Biochemist: The target is the transcriptional regulator MntR from Alphaproteobacteria.

Target sequence: MPVTDEPQKSTLPEGATEESRADEHRADDTRADDTCRFDRARTARSSEILEDYTELIGDLIAEHGEARVTDIARRLGVTHPTATKALARLKREGLVTSRPYRGVFLTEAGAAMAERVRVRHRLVVDLLLAIGVPEQAAETDAEGMEHYVSETTLEAFRRFLDARKA

Starting minibinder: SLSESEELRALIRILEREIRQLEATAAELEERIKRMAASGEGDGTPERDRSELRRILKEIFVLRRIIRRIRRLQ

Backbone model:
Amino acid sequence: MPVTDEPQKSTLPEGATEESRADEHRADDTRADDTCRFDRARTARSSEILEDYTELIGDLIAEHGEARVTDIARRLGVTHPTATKALARLKREGLVTSRPYRGVFLTEAGAAMAERVRVRHRLVVDLLLAIGVPEQAAETDAEGMEHYVSETTLEAFRRFLDARKA
Amino acid sequence: SLSESEELRALIRILEREIRQLEATAAELEERIKRMAASGEGDGTPERDRSELRRILKEIFVLRRIIRRIRRLQ
């Protein structure tokens, strides 16, 4: 089962160095072997991973009072080492802290991100429901697309949903 | 209902307008990236431009998917 070590919703090759694993940006470009300069760039995919982990940590804290790495890994369907690596990234970004024996905690910035992601998720789901997508499919579709919806687009969704209520 | 069909058409028009704006921005970014590459300084094209282009293209894909979903549910 080698494919399960890194699966996340917005799948990203986290364990790969950027120099050697940058296929998804230039799939048709045979010059991909000179990827060092481009592969060092941080991508929007990194932001997706940070958002997913931060949102989940907020949910676990709200549900259970604590967020443990084992629970995070289980909920995301990734290995413990994969989750640990992602949490190190969240720490570097100032989104979480951790303590021995206590698990993972959101910083103020992390809590703000988790709230923004949660609100965005609900808005995208509500839009999909409004256009006739059944609830189960709406939740799944929202998970796969919400990271790419800009604030401008979210505001358009909000205005549409508000006008529909009138 | 009649009102629902009108709402869905209005949403499609809004999304199509957003897509056109995003496409114009993407085209501008693509030209800037090409120009920097052609000048010999292009290997250092700012990471911001490439990251923003990628984000815009994914947003366009998402919006098109929503439009297709609306049309299939009609």
């Amino acid at each position: 089962m080698p494919v399960t070590d890194e699966p996340q919703k917005s799948t990203l090759p986290e364990g790969a160095t950027e120099e050697s694993r940058a296929d998804e940006h230039r799939a048709d470009d045979t010059r991909a072997d000179d990827t060092c300069r481009f592969d060092r760039a941080r991508t929007a995919r990194s932001s997706e991973i940070l958002e997913d982990y931060t949102e989940l940590i907020g949910d676990l804290i709200a549900e259970h009072g604590e967020a443990r790495v084992t629970d995070i890994a289980r909920r995301l369907g990734v290995t413990h080492p994969t989750a640990t690596k992602a949490l190190a990234r969240l720490k570097r970004e100032g989104l979480v802290t951790s303590r021995p024996y206590r698990g993972v905690f959101l910083t103020e910035a992390g809590a703000a991100m988790a709230e923004r992601v949660r609100v965005r998720h609900r808005l995208v789901v509500d839009l999909l429901l409004a256009i006739g997508v059944p609830e189960q499919a709406a939740e799944t579709d929202a998970e796969g697309m919400e990271h790419y919806v800009s604030e401008t687009t979210l505001e358009a969704f909000r205005r549409f949903l508000d006008a529909r209520k009138a | 209902s009649l009102s629902e069909s009108e709402e869905l058409r209005a949403l499609i028009r809004i999304l199509e307008r957003e897509i056109r704006q995003l496409e114009a921005t993407a085209a501008e970014l693509e030209e800037r990236i090409k120009r920097m590459a052609a000048s010999g300084e292009g290997d250092g094209t700012p990471e911001r431009d490439r990251s923003e282009l990628r984000r815009i293209l994914k947003e366009i894909f998402v919006l098109r998917r929503i439009i297709r979903r609306i049309r299939r549910l009609q």

All structures here, and all verdicts on whether binding rises, falls or holds, are computed rather than measured.

Does L11M+E59Q show enhanced predicted affinity over the starting design, our initial reference?

Structural biologist: No, diminished. In the reference, binder Leu11 rests against target Phe160, while binder Glu59 lies against Tyr148 and hydrogen-bonds to Ser150 and Thr153. The variant cannot be placed reliably. Glutamine may be a poorer hydrogen-bond acceptor than glutamate, but either mutation could be responsible.

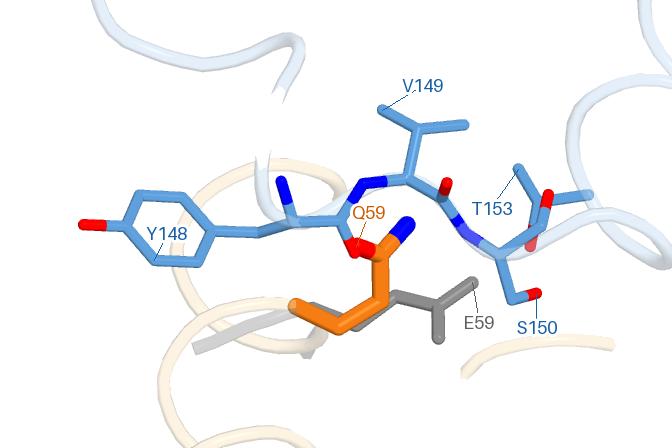
E59Q overlaid on the reference pose, with the old side chain gray, the new one orange, and target Tyr148, Val149, Ser150 and Thr153 blue. Here and below, any dashes link polar atoms that lie close in one sampled model; only those that persist from model to model count as bonds in the text.

Biochemist: I'm tempted to drop A24R. Would that mean missing a better binder?

Structural biologist: No, it is predicted to bind about the same. Neither alanine nor arginine at this site in the binder's first helix engages the target consistently, although the binder sits a little differently.

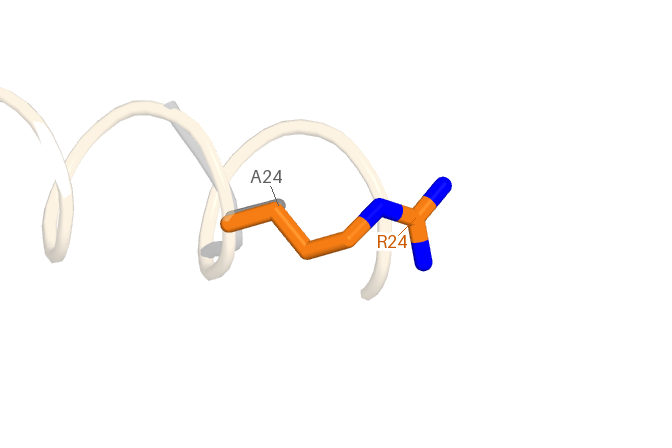
A24R, with no target residue near enough to draw.

Biochemist: Should L63M bind worse than the reference?

Structural biologist: Yes, worse in the prediction. Leu63, in the binder's second helix, only grazes target Thr153, yet methionine leaves the binding mode uncertain. So light a contact hardly explains the loss; perhaps leucine helps support the binder's own helices.

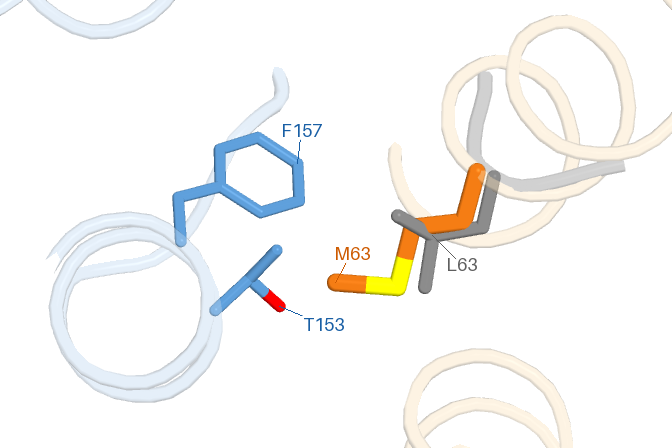
L63M near target Thr153 and Phe157.

Biochemist: Does R55K+I66M enhance the modelled affinity?

Structural biologist: No, it diminishes it. Binder Arg55 only brushes target Tyr148, whereas binder Ile66 nestles against the hydrophobic Met145 and Phe157. No dependable complex emerges. I suspect the loss of isoleucine's branched shape, but this step cannot separate the mutations.

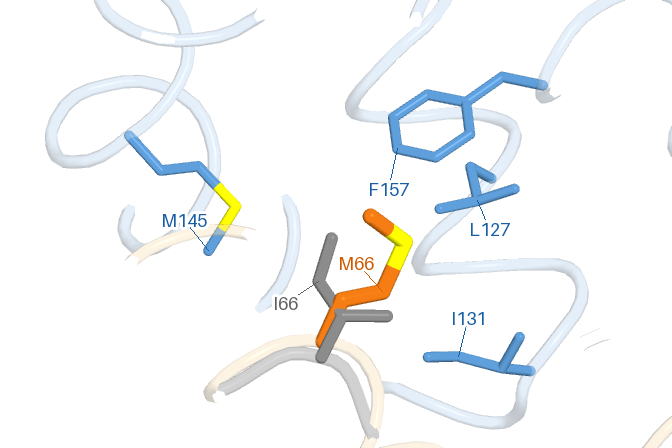
I66M beside target Leu127, Ile131, Met145 and Phe157.

Biochemist: Would discarding E59D+L63M cost us a better binder?

Structural biologist: No, predicted binding declines, and the docking becomes uncertain. Aspartate keeps the charge of binder Glu59 but may be too short to reach target Ser150 and Thr153. Since L63M is unfavorable alone, we cannot isolate aspartate's effect.

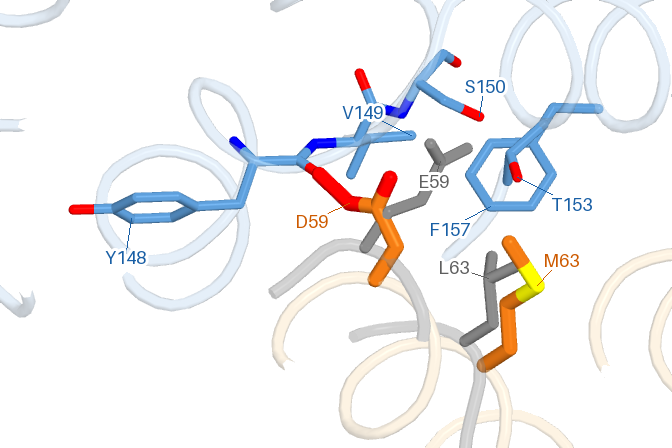
E59D+L63M with target Tyr148, Val149, Ser150, Thr153 and Phe157.

Biochemist: Do you expect L11W+E47Y to bind worse than the reference?

Structural biologist: Yes, worse, with no trustworthy placement. Binder Glu47 has no regular partner on the target, while binder Leu11 meets Phe160. Tryptophan may be too bulky there, though the tyrosine could also contribute.

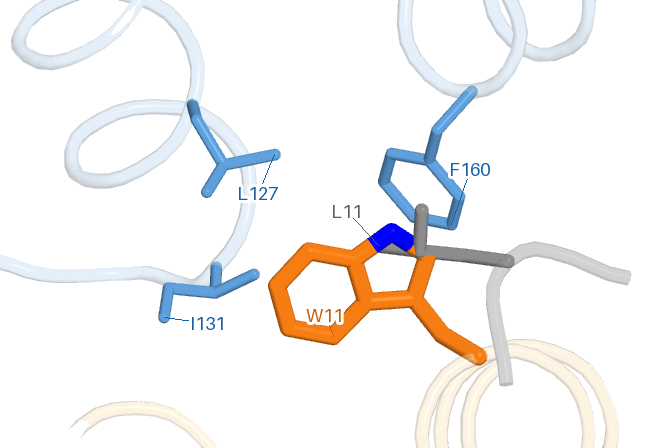
L11W near target Leu127, Ile131 and Phe160.

Biochemist: Is predicted affinity enhanced with E59D+L73P?

Structural biologist: No, it is greatly diminished, and the complex is poorly defined. Besides shortening binder Glu59, this replaces binder Leu73, which lies against target Gly132. Proline lacks a backbone amide hydrogen and could distort the end of the second helix, compounding any loss of Glu59's hydrogen bonds.

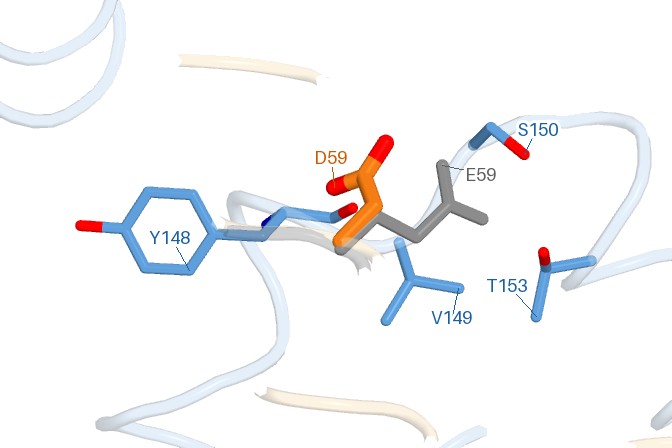
E59D with target Tyr148, Val149, Ser150 and Thr153.

Biochemist: If I drop L11F+R55F, do I miss a better binder?

Structural biologist: Yes, keep it: it is predicted to bind far better and becomes the reference. Where binder Leu11 reached only target Phe160, Phe11 also meets Leu127, Ala156 and Phe157. Binder Phe55 leans fully on Tyr148, which arginine merely brushed. The binder repositions, its Arg65 gaining a salt bridge to target Asp141 and its Glu7 leaving Phe160. Flat, nonpolar rings plausibly suit both aromatic patches, but the credit belongs to the pair.

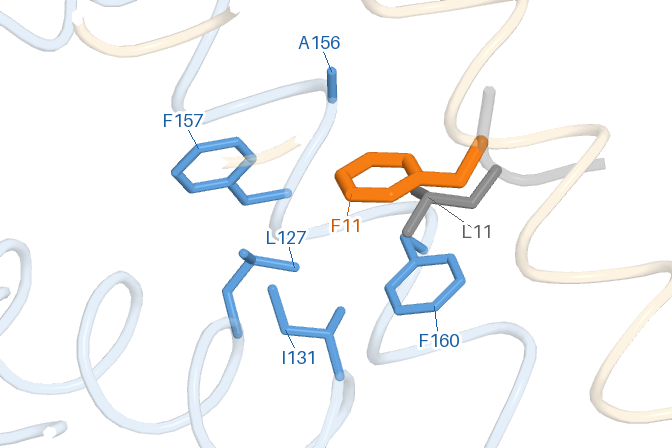
L11F among target Leu127, Ile131, Ala156, Phe157 and Phe160.

Biochemist: Should R54D+R69K bind worse than this new reference?

Structural biologist: No, it should bind better, and both mutations carry forward. Binder Arg54 had a salt bridge to target Glu19, while Asp54 has no lasting partner. Binder Lys69 preserves arginine's salt bridge to Asp141, and the binder resettles. These contacts do not explain the gain.

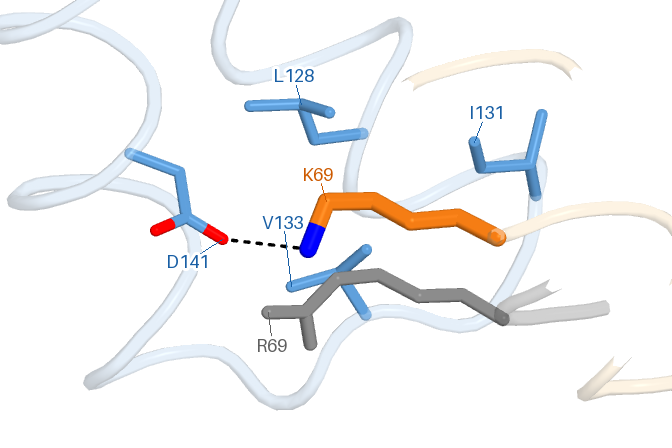
R69K with target Leu128, Ile131, Val133 and Asp141.

Biochemist: Does I66M alone enhance the computed affinity?

Structural biologist: No, it diminishes it sharply. Binder Ile66 now fits against target Leu127, Met145 and Phe157, and methionine leaves no credible docking. Here the mutation is isolated, so hydrophobicity alone seems insufficient: this patch probably favors a compact, branched side chain over a long, flexible one.

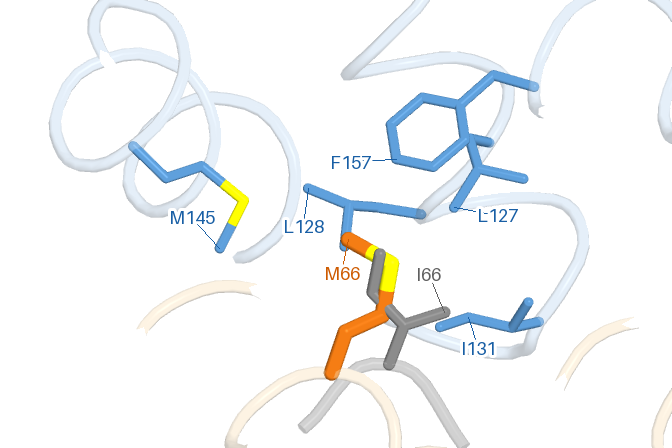
I66M among target Leu127, Leu128, Ile131, Met145 and Phe157.

Biochemist: Would leaving out F55T+V62M mean missing a better binder?

Structural biologist: No, drop it; modelled binding declines. Binder Phe55 covers target Ala44, His147 and Tyr148, and threonine gives that up. Binder Met62 keeps valine's contact with Met145 and adds Val149. In the altered pose, binder Leu63 also reaches Phe157 and Leu73 reaches Ile131. My inference is that these additions cannot make up for the ring, though methionine may itself be a poor fit.

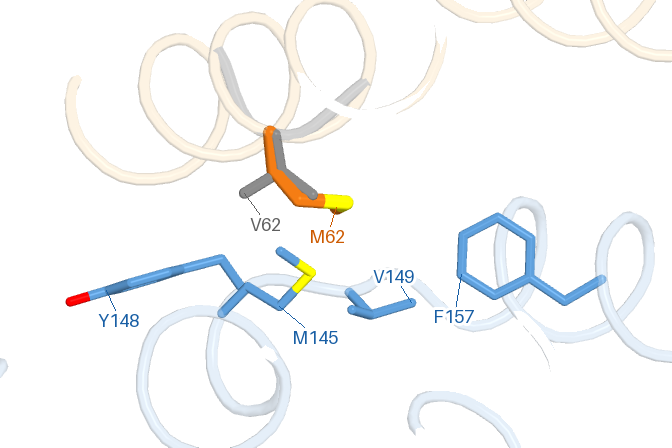
V62M with target Met145, Tyr148, Val149 and Phe157.

Biochemist: Should F11V+E47N bind worse than the reference?

Structural biologist: Yes, far worse by prediction, with the binder's position unresolved. Binder Glu47 still has no stable contact, so suspicion falls on losing Phe11. Valine is probably too small to span target Leu127, Phe157 and Phe160.

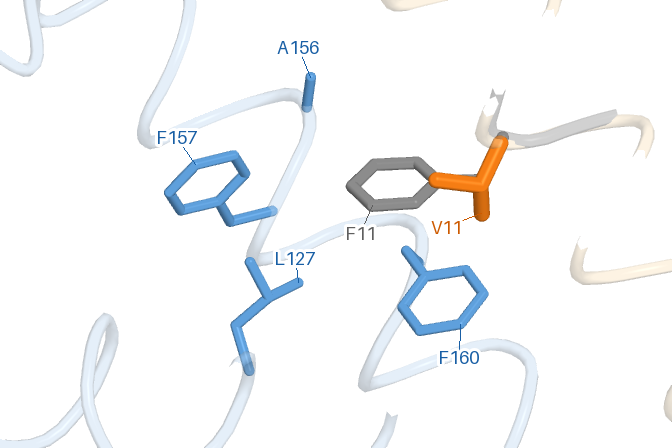
F11V facing target Leu127, Ala156, Phe157 and Phe160.

Biochemist: Does R32Y+E52D show enhanced predicted affinity?

Structural biologist: No, comparable, so the reference stands. Binder position 32 holds no persistent contact either way. Binder Glu52 skimmed target Ala41; after a change in pose, Asp52 forms a salt bridge with target Arg45, which binder Phe55 also meets. An exposed salt bridge may earn little because it competes with water.

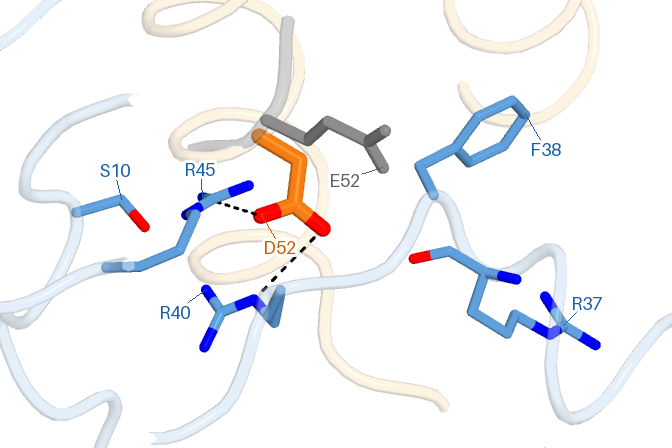
E52D with target Ser10, Arg37, Phe38, Arg40 and Arg45.

Biochemist: I'm tempted to set I70A aside. Would we lose a better binder?

Structural biologist: No, binding is predicted to decline. Binder Ile70 sits against target Ile131, which alanine scarcely reaches. The binder moves and its Leu73 meets Ile131, but its Glu4 loses a salt bridge to Arg164, and its Glu59 loses hydrogen bonds to Thr153 and the Ser150 backbone. Isoleucine's bulk seems to hold distant contacts in register.

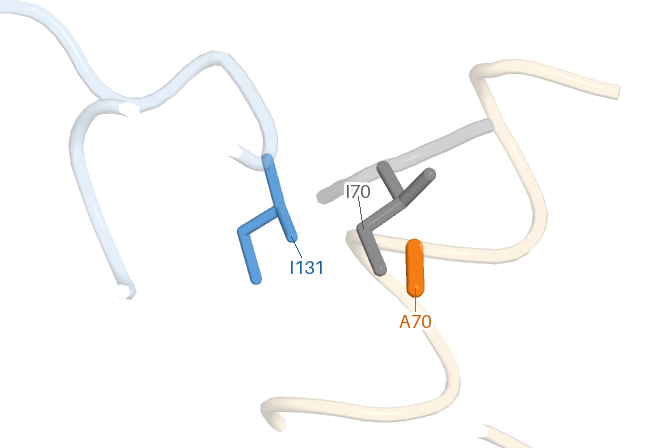
I70A opposite target Ile131.

Biochemist: Is F11W+D49S expected to bind worse than the reference?

Structural biologist: Yes, far worse, and no convincing arrangement appears. Binder Asp49 has no consistent partner, so the likelier cause is tryptophan crowding the place of Phe11 against target Leu127, Phe157 and Phe160. That fits the earlier L11W variant, although both carry another mutation.

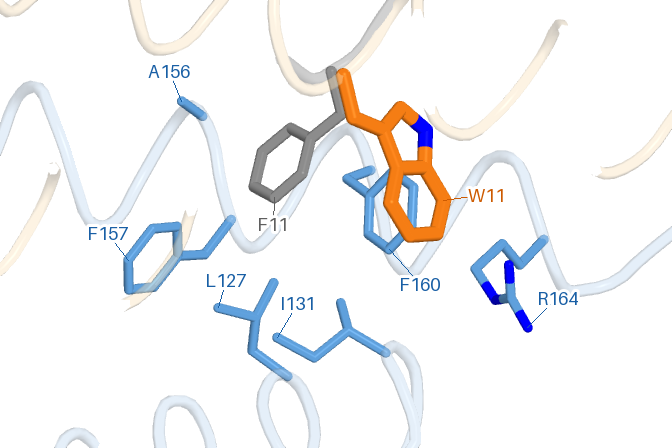
F11W among target Leu127, Ile131, Ala156, Phe157, Phe160 and Arg164.

Biochemist: Does R64V enhance the modelled affinity?

Structural biologist: No, it is comparable, and we keep the reference. The pose changes, but neither residue at binder position 64 maintains contact with the target, which may explain why removing the charge matters so little.

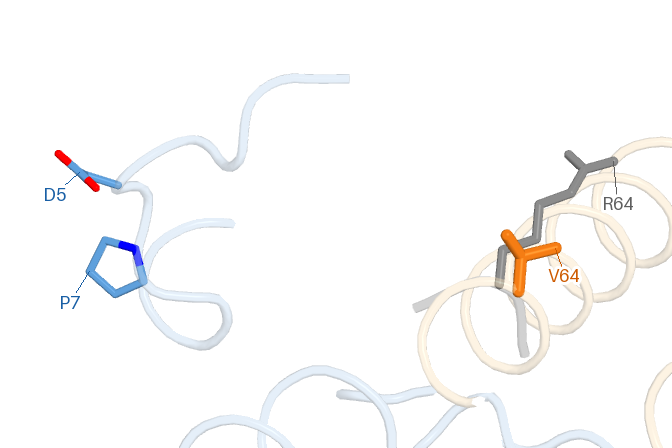
R64V near target Asp5 and Pro7.

Biochemist: Would dropping R32K mean missing a better binder?

Structural biologist: Yes, keep it; it is predicted to bind better and becomes the reference. The binder adjusts its position, but neither Arg32 nor Lys32, in its first helix, holds on to the target. The contacts offer no explanation.

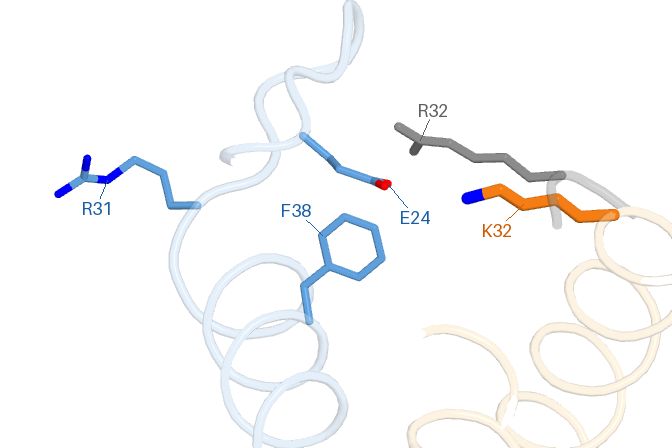
R32K with target Glu24, Arg31 and Phe38.

Biochemist: Should Q21G bind worse than the reference?

Structural biologist: No, it should be about the same, so it is not adopted. Binder position 21 has no enduring target contact with either residue. Glycine often weakens helices, but here it moves the pose without a clear penalty.

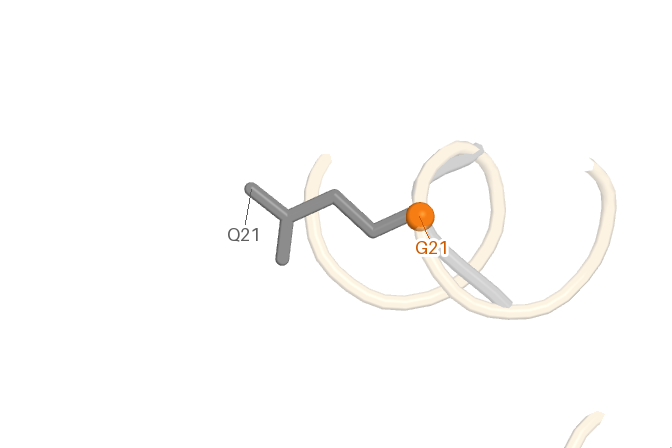
Q21G, with no target residue within drawing range.

Biochemist: Which design comes out best overall?

Structural biologist: The one carrying L11F+R32K+R54D+R55F+R69K. It has a confidently modelled interface and is predicted to bind far better than the start.

Final sequence: SLSESEELRAFIRILEREIRQLEATAAELEEKIKRMAASGEGDGTPERDRSELDFILKEIFVLRRIIRKIRRLQ

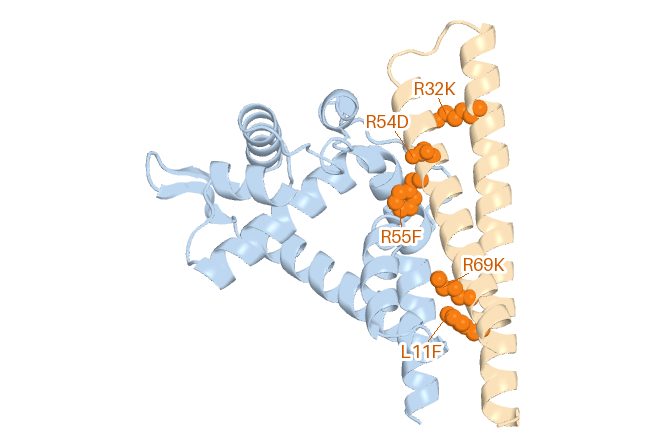
The final complex, with the target pale blue, the binder pale orange and side chains differing from the start as orange spheres.

Biochemist: What does this target want from a binder?

Structural biologist: The predictions favor closely fitted hydrophobic side chains. That means phenylalanine at binder position 11 against target Leu127, Phe157 and Phe160, and at 55 against Tyr148, although these arrived together. It also means isoleucine at 66 against Leu127, Met145 and Phe157, and at 70 against Ile131. Binder Leu8, Val62 and Leu73 extend that surface over target Phe160, Met145 and the Gly132–Val133 loop, respectively.

Around it, the favored design uses binder Glu59 to hydrogen-bond with target Ser150 and Thr153, and Glu18 with Thr153. Binder Arg65 and Lys69 pair with target Asp141, and binder Glu4 with Arg164.

The predictions argue against methionine at 63 or 66 and alanine at 70. Less directly, since the mutations came in pairs, they disfavor valine, methionine or tryptophan at 11, threonine at 55, glutamine or aspartate at 59, and proline at 73. They favor preserving the fit of the hydrophobic patch over simply adding contacts.